# Single substitutions in a nanobody directed at a Planctomycetota nitrate reductase

The site on this target, a Planctomycetota nitrate reductase or possibly one domain of it, posed a problem of mixed chemistry. Its helices, strands and loops placed leucine, valine and isoleucine among glutamates and arginines. A binder had to cover nonpolar surface while leaving the nearby charges either paired or exposed to water.

Target sequence: MINLFGQKSPRDPDAVLRIKQWAIELLGLGSDVAVTVMQLNCTEEGCPDVETVVGILEPGCQRKFKVFKPLAEVLRDDLEKVVRESIKEQE

Starting nanobody (VHH, 114 residues): QVQLVESGGGLVQAGGSLRLSCAASGSNFSNNAMGWYRQAPGKQRELVAAILGIGTTYYADSVKGRFTLSRDNAKNTVYLQMNSLKPEDTAVYYCNVLFSSKYWGQGTQVTVSS

Folding the sequences together gives this model.
Amino acid sequence: MINLFGQKSPRDPDAVLRIKQWAIELLGLGSDVAVTVMQLNCTEEGCPDVETVVGILEPGCQRKFKVFKPLAEVLRDDLEKVVRESIKEQE
Amino acid sequence: QVQLVESGGGLVQAGGSLRLSCAASGSNFSNNAMGWYRQAPGKQRELVAAILGIGTTYYADSVKGRFTLSRDNAKNTVYLQMNSLKPEDTAVYYCNVLFSSKYWGQGTQVTVSS
Repeated sequence: MINLFGQKSPRDPDAVLRIKQWAIELLGLGSDVAVTVMQLNCTEEGCPDVETVVGILEPGCQRKFKVFKPLAEVLRDDLEKVVRESIKEQE
Repeated sequence: QVQLVESGGGLVQAGGSLRLSCAASGSNFSNNAMGWYRQAPGKQRELVAAILGIGTTYYADSVKGRFTLSRDNAKNTVYLQMNSLKPEDTAVYYCNVLFSSKYWGQGTQVTVSS
């Protein structure tokens, strides 16, 4: 949803909180780690119109995970799958 | 800040076994997603085993069936049991928080002779 000033905002604040909590559980994140969740436009060929980006901010280290779904449609299994694929790429 | 100390490496003949330990100090370790990595001379560091905060484990194809990762939360320690060792497993082994690209320690040397 775009507010009256043309700025994008989350349509589902509860979805943001759920995704943050899932990331904390999957990665075992401590209290000194900031988690961000954003929905961005995806303009690459073959990409859906929007993507959800989960950012993990630690002192001296930043990680991010992309789920190619609108924020409100992201499920726990989607995030777990992206984390699992990231593990396979480190092989 | 978390400090991770690897131990348990050594020289072993092919077919032998070793158990590596990764002990954490200085913070709550028990739920962190952790990985064991290795680096042979002249090669890039590679992930060999991982355990997520929820306990699910993953293994590289080259070690699957031979290596077993486990966690002892009471001791803040992650173990890598390495069986049926091969000369190509020779490397320095490191543990780290999964997906971290920084703050590698000294590691522990594993040398497998033929």

All structures and effects on binding came from computation, and none was measured. Numbering is sequential along each chain and follows no antibody scheme.

In the starting model, binder F99 in CDR3 lay against target L27, R63, F65, V83, S86, I87 and Q90. The backbones of binder A33 and G53 hydrogen-bonded to those of target L27 and L26, while framework Y37 and L47 engaged target Q90. Each mutant was compared with its parent, the best design at that point.

## Y58Q

Y58Q seemed, in the prediction, unfavorable to binding when placed in the starting design. Binder Y58 in CDR2 had rested on target R84 and I87, whereas the mutant could not be positioned reliably. The broad aromatic face may have been needed to steady this version of the interface. The tyrosine was kept.

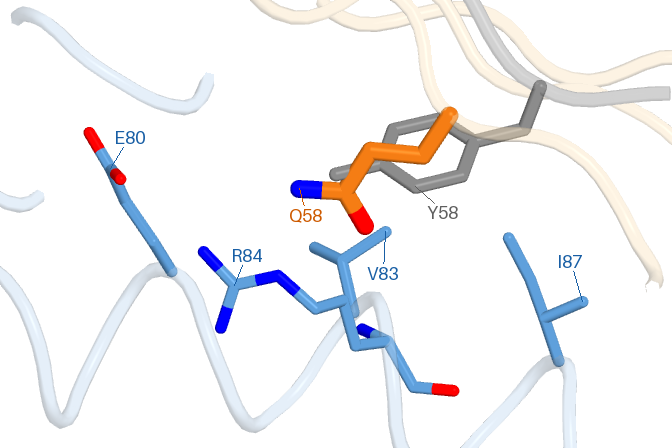
Y58Q near target E80, V83, R84 and I87, with the old side chain in gray, the new one in orange and target residues in blue. Each close-up shows one of several predicted models, with close polar atoms joined by dashes; only those that persist from model to model count as bonds in the text.

## S100I

Predicted binding under S100I was impaired. Binder S100 in CDR3 had only grazed target C61, and the isoleucine mutant gave no dependable model of the complex. A bulkier, β-branched residue may have disturbed the loop next to F99, although so faint an original contact explained little. The substitution was dropped.

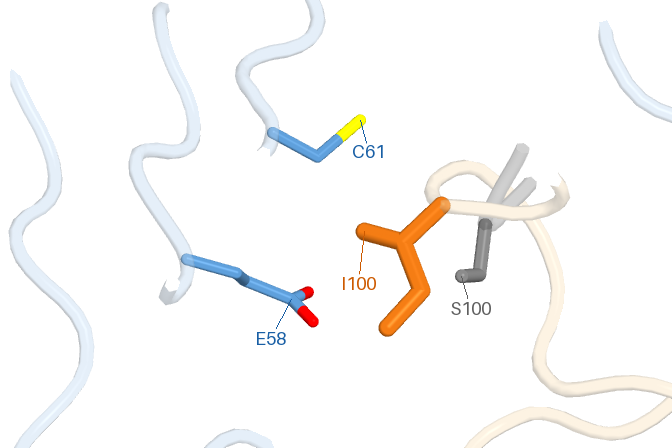
S100I with target E58 and C61.

## K102I

With K102I, the modelled hold on the target tightened greatly. Binder K102 in CDR3 had packed against target G60, while isoleucine only brushed P59 and G60, and binder A50 lost its contact with target I87. These contacts did not account for the gain. An uncharged side chain plausibly suited the proline-glycine loop, which offered lysine no counter-charge. K102I became the parent.

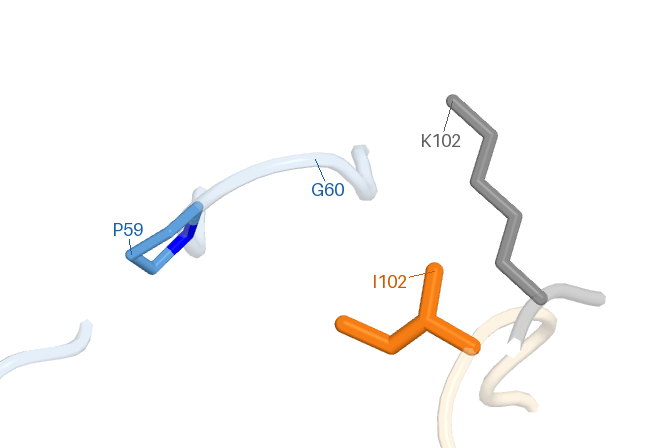
K102I beside target P59 and G60.

## G53F

For G53F, the computed effect on binding was strongly unfavorable. Binder G53 in CDR2 had formed a main-chain hydrogen bond with target L26, and with phenylalanine no well-defined complex emerged. Glycine permits close backbone approach and unusual torsion angles, either of which the substitution could have prevented. The parent was retained.

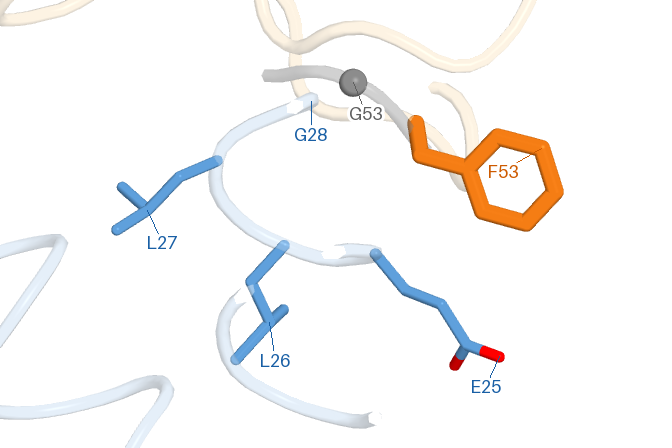
G53F with target E25, L26, L27 and G28.

## N31Y

Predicted binding after N31Y deteriorated sharply. At this CDR1 position, asparagine and tyrosine alike made only glancing contact with target L27 and G28. The neighboring binder residue N32 even gained a backbone hydrogen bond to target G28, so the contacts left the decline unexplained. N31Y was not carried forward.

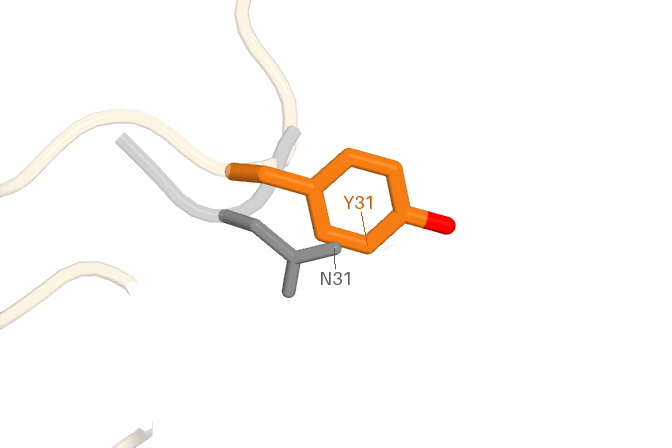
N31Y, with no target residue close enough to be drawn.

## N31L

N31L appeared highly unfavorable to modelled binding. Leucine lost the faint contact of binder N31 with target L27 and G28 and found no stable replacement. The backbone bond from binder A33 to target L27 also disappeared, as did the parent's salt bridge between binder D61 and target K88. Together, the position 31 mutants suggested that the small polar asparagine supported the shape of CDR1 better than larger, more hydrophobic residues. It remained in place.

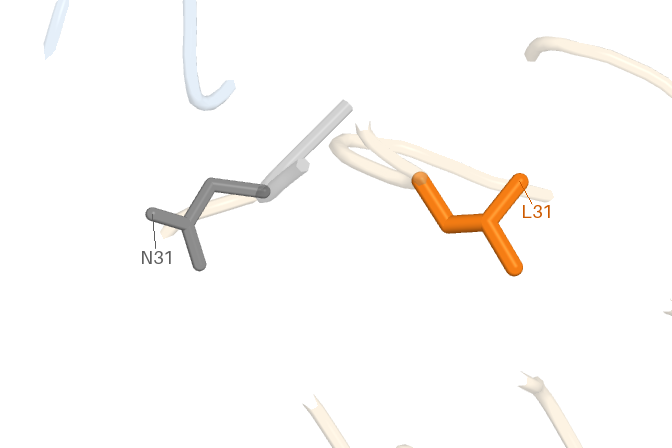
N31L, with the old binder laid onto the new pose and no target residue near enough to be drawn.

## A33K

Under A33K, binding was predicted to be impaired. Binder A33 in CDR1 had both packed on target L27 and hydrogen-bonded to its backbone. Lysine lay against target L27 and L29 and formed a salt bridge with E58, but the backbone bond was lost.

Elsewhere, binder N32 and S101 gained backbone bonds to target G28 and G60, respectively, and binder L52 reached target I87. However, binder F99 left target L27 and V83, and the bridge from binder D61 to target K88 broke. The new ion pair apparently did not repay the rearrangement needed to fit a long side chain, and alanine was kept.

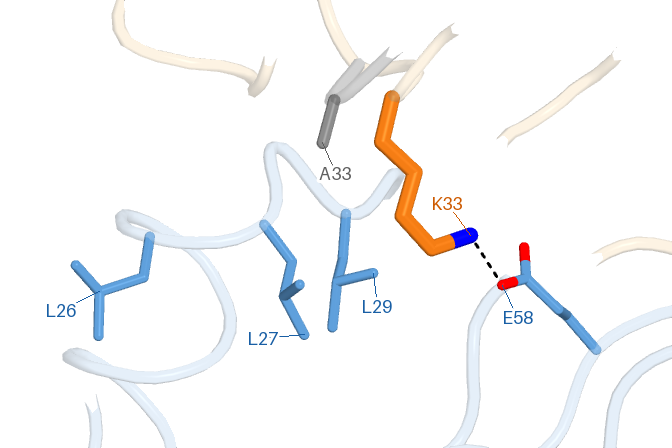
A33K among target L26, L27, L29 and E58.

## L98G

With L98G, the predicted grip on the target loosened severely. Binder L98 in CDR3 had packed on target I87 and hydrogen-bonded through its backbone to R63. The mutant had no trustworthy binding geometry. Glycine removed a nonpolar contact and probably made the loop carrying F99 more flexible. The parent was unchanged.

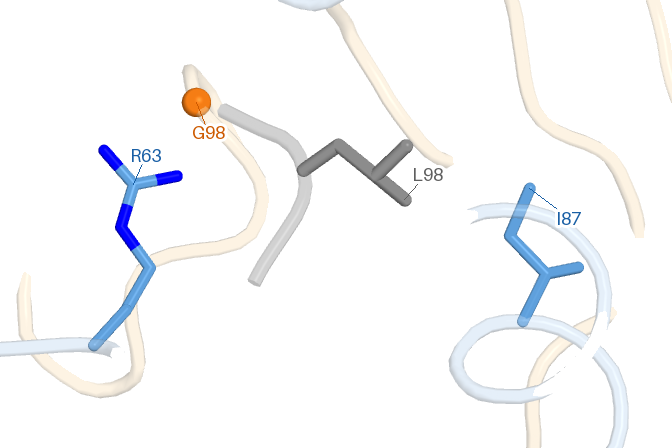
L98G laid onto the earlier design's pose, with target R63 and I87.

## A33F

The modelled effect of A33F on binding was markedly unfavorable. In place of the packing and backbone bond between binder A33 and target L27, the prediction offered no settled arrangement. Like the lysine result, this suggested that a large side chain obstructed the close approach of the main chains, even when it was hydrophobic. A33F was discarded.

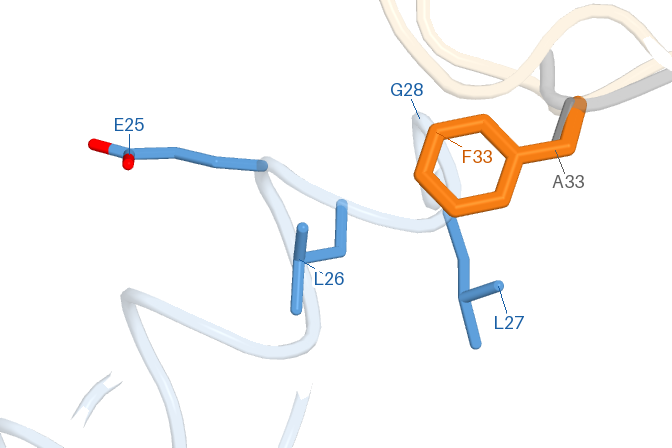
A33F laid onto the earlier design's pose, with target E25, L26, L27 and G28.

## N32R

Computed binding after N32R improved. Binder N32 in CDR1 had merely skirted target L27 and G28, whereas arginine packed on L29 and formed a salt bridge with E58. Binder S101 gained hydrogen bonding to the backbone of target G60, and binder A50 returned to target I87. Binder D61 and F99 lost their contacts with target K88 and L27, respectively.

Arginine seemed well matched here, offering an aliphatic stem to the leucine and a positive tip to the glutamate. Unlike A33K, it reached target E58 with the backbone bond of binder A33 intact. K102I+N32R became the parent.

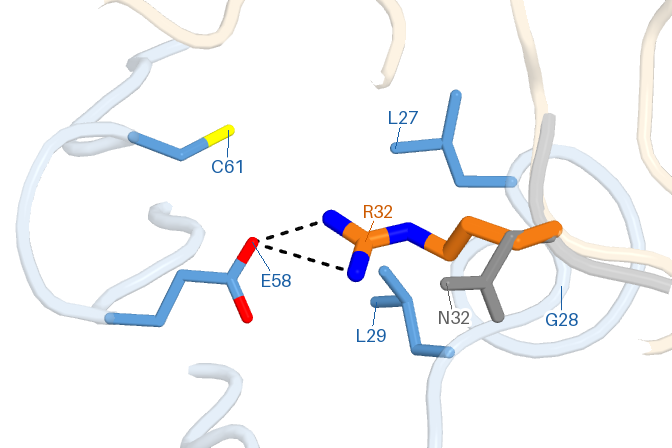
N32R with target L27, G28, L29, E58 and C61.

## I54Y

I54Y seemed largely inconsequential for predicted binding. Binder I54 in CDR2 had lain against target E25 and L26. Tyrosine kept the L26 contact, gave up E25 and hydrogen-bonded to E80. The exchange may have been roughly even because an exposed hydrogen bond competes with water. Isoleucine was retained.

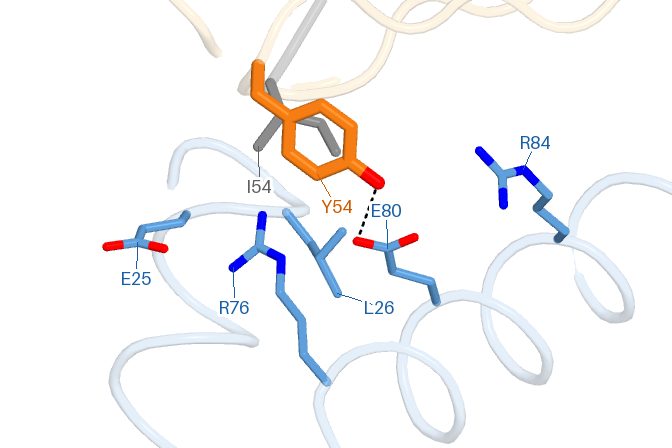
I54Y with target E25, L26, R76, E80 and R84.

## Y58Q in the K102I+N32R parent

Under Y58Q, predicted binding of this parent was improved. Glutamine preserved the packing of binder Y58 on target R84 and I87, and added hydrogen bonds to R84, including its backbone, and to E91. Binder T56 also bonded to target R84 and binder L47 packed on target E91, while binder L52 and F99 drew away from target V83.

An amide can both donate and accept hydrogen bonds, which suited these oppositely charged neighbors. The same substitution had been unfavorable in the starting design, so its value depended on the background. K102I, N32R or both may have steadied the complex enough for the polar network to form. K102I+N32R+Y58Q became the parent.

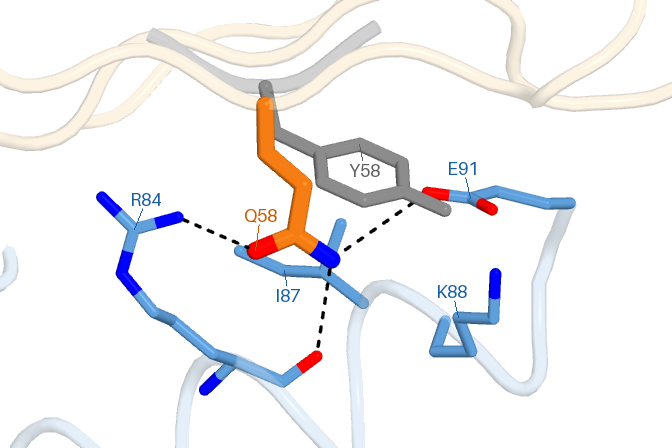
Y58Q with target R84, I87, K88 and E91.

## L52K

With L52K, the computed hold on the target weakened drastically. Binder L52 in CDR2 had sat loosely among target L26, E80, V83, R84 and I87, and the mutant could not be placed with confidence. Despite the nearby E80, lysine probably brought a charge into a partly nonpolar recess that was also bordered by R84. Leucine stayed.

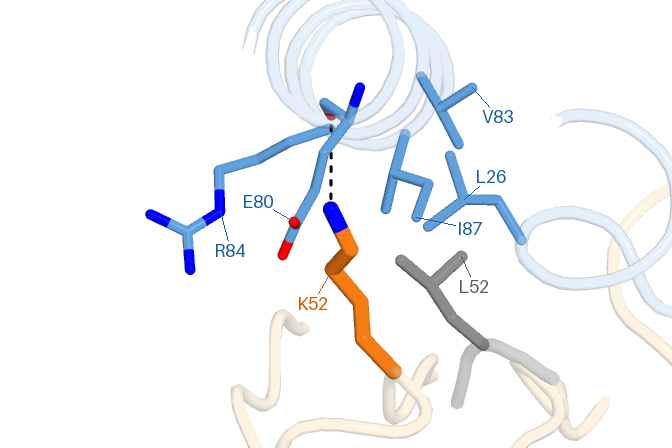
L52K among target L26, E80, V83, R84 and I87.

## I102L

For I102L, the predicted effect on binding was about neutral. Binder I102 by now packed against target P59 and G60, and leucine did the same. This loop apparently accepted either branching pattern in an aliphatic side chain of that size. The parent kept isoleucine.

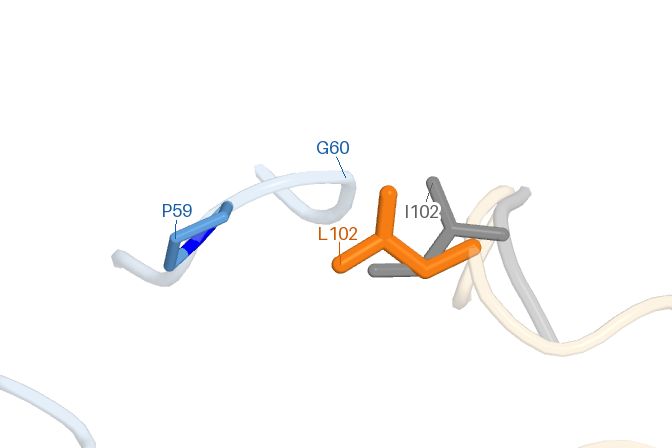
I102L beside target P59 and G60.

## R32Y

Modelled binding after R32Y deteriorated greatly. Binder R32 had supplied packing on target L29 and the salt bridge to E58, and the tyrosine mutant yielded no credible complex. Tyrosine could not form that ion pair, and its rigid ring may also have fitted poorly where the smaller asparagine had been tolerated. Arginine was retained.

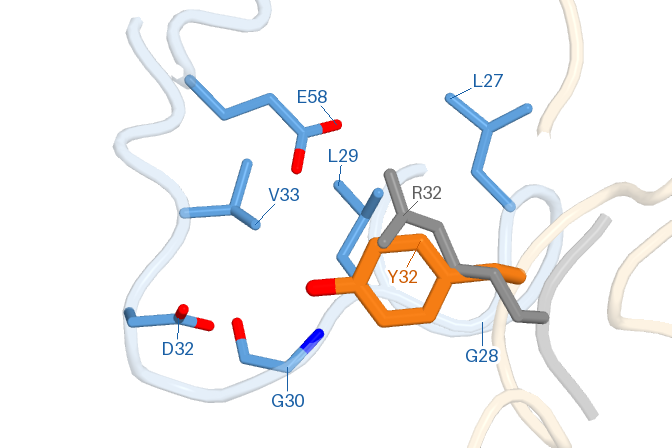
R32Y laid onto the earlier design's pose, with target L27, G28, L29, G30, D32, V33 and E58.

## I102P

I102P appeared strongly unfavorable to predicted binding. Proline made no lasting contact with the target, abandoning the packing of binder I102 on P59 and G60. Binder F99 regained target L27 and V83, and binder S100 bonded to target E58. However, binder L47 lost its backbone bond to target Q90 and its packing on E91, and binder T56 released target R84. Proline's constrained backbone may have reshaped CDR3 and shifted the whole nanobody. It was not adopted.

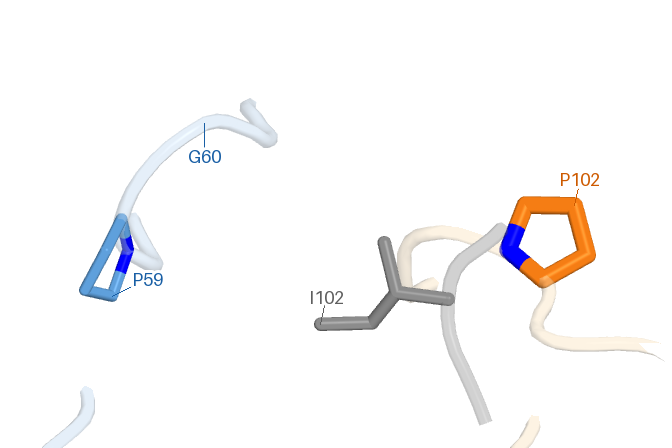
I102P near target P59 and G60.

## Final design and site requirements

The best design was K102I+N32R+Y58Q. It had a confidently modelled interface and was predicted to bind far better than the starting nanobody.

Final sequence: QVQLVESGGGLVQAGGSLRLSCAASGSNFSNRAMGWYRQAPGKQRELVAAILGIGTTQYADSVKGRFTLSRDNAKNTVYLQMNSLKPEDTAVYYCNVLFSSIYWGQGTQVTVSS

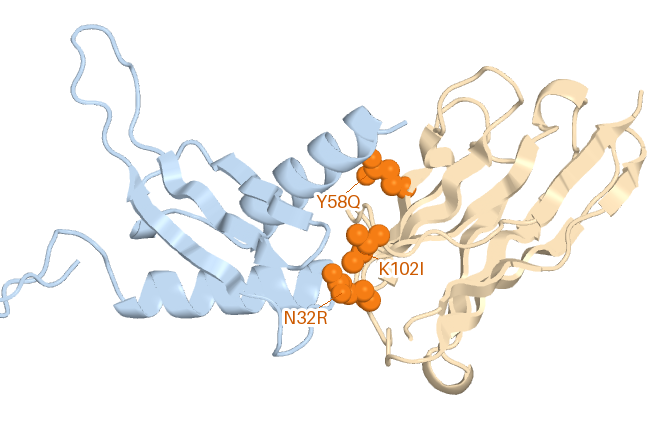
The final complex, with the target in pale blue, the binder in pale orange and side chains that differ from the start as orange spheres.

The predictions favored a nonpolar center, with binder L47, A50, L98 and F99 gathered around target I87, and F99 also covering target R63, F65, S86 and Q90. Binder Y37 and L47 supplied hydrogen bonds to target Q90. Small residues at binder positions 33 and 53 suited backbone pairing with target L27 and L26.

Around this center, the models preferred arginine at binder position 32 for target L29 and E58, and isoleucine or leucine at 102 for target P59 and G60. Glutamine at binder position 58 suited target R84 and E91, but only with N32R and K102I already present. Position 54 accepted either isoleucine or tyrosine.

In the binder, the predictions argued against bulk at 33 and 53, tyrosine or leucine at 31, tyrosine at 32, lysine at 52, glycine at 98, isoleucine at 100, and lysine or proline at 102. They favored added polar contacts that left the backbone pairing and nonpolar center largely intact.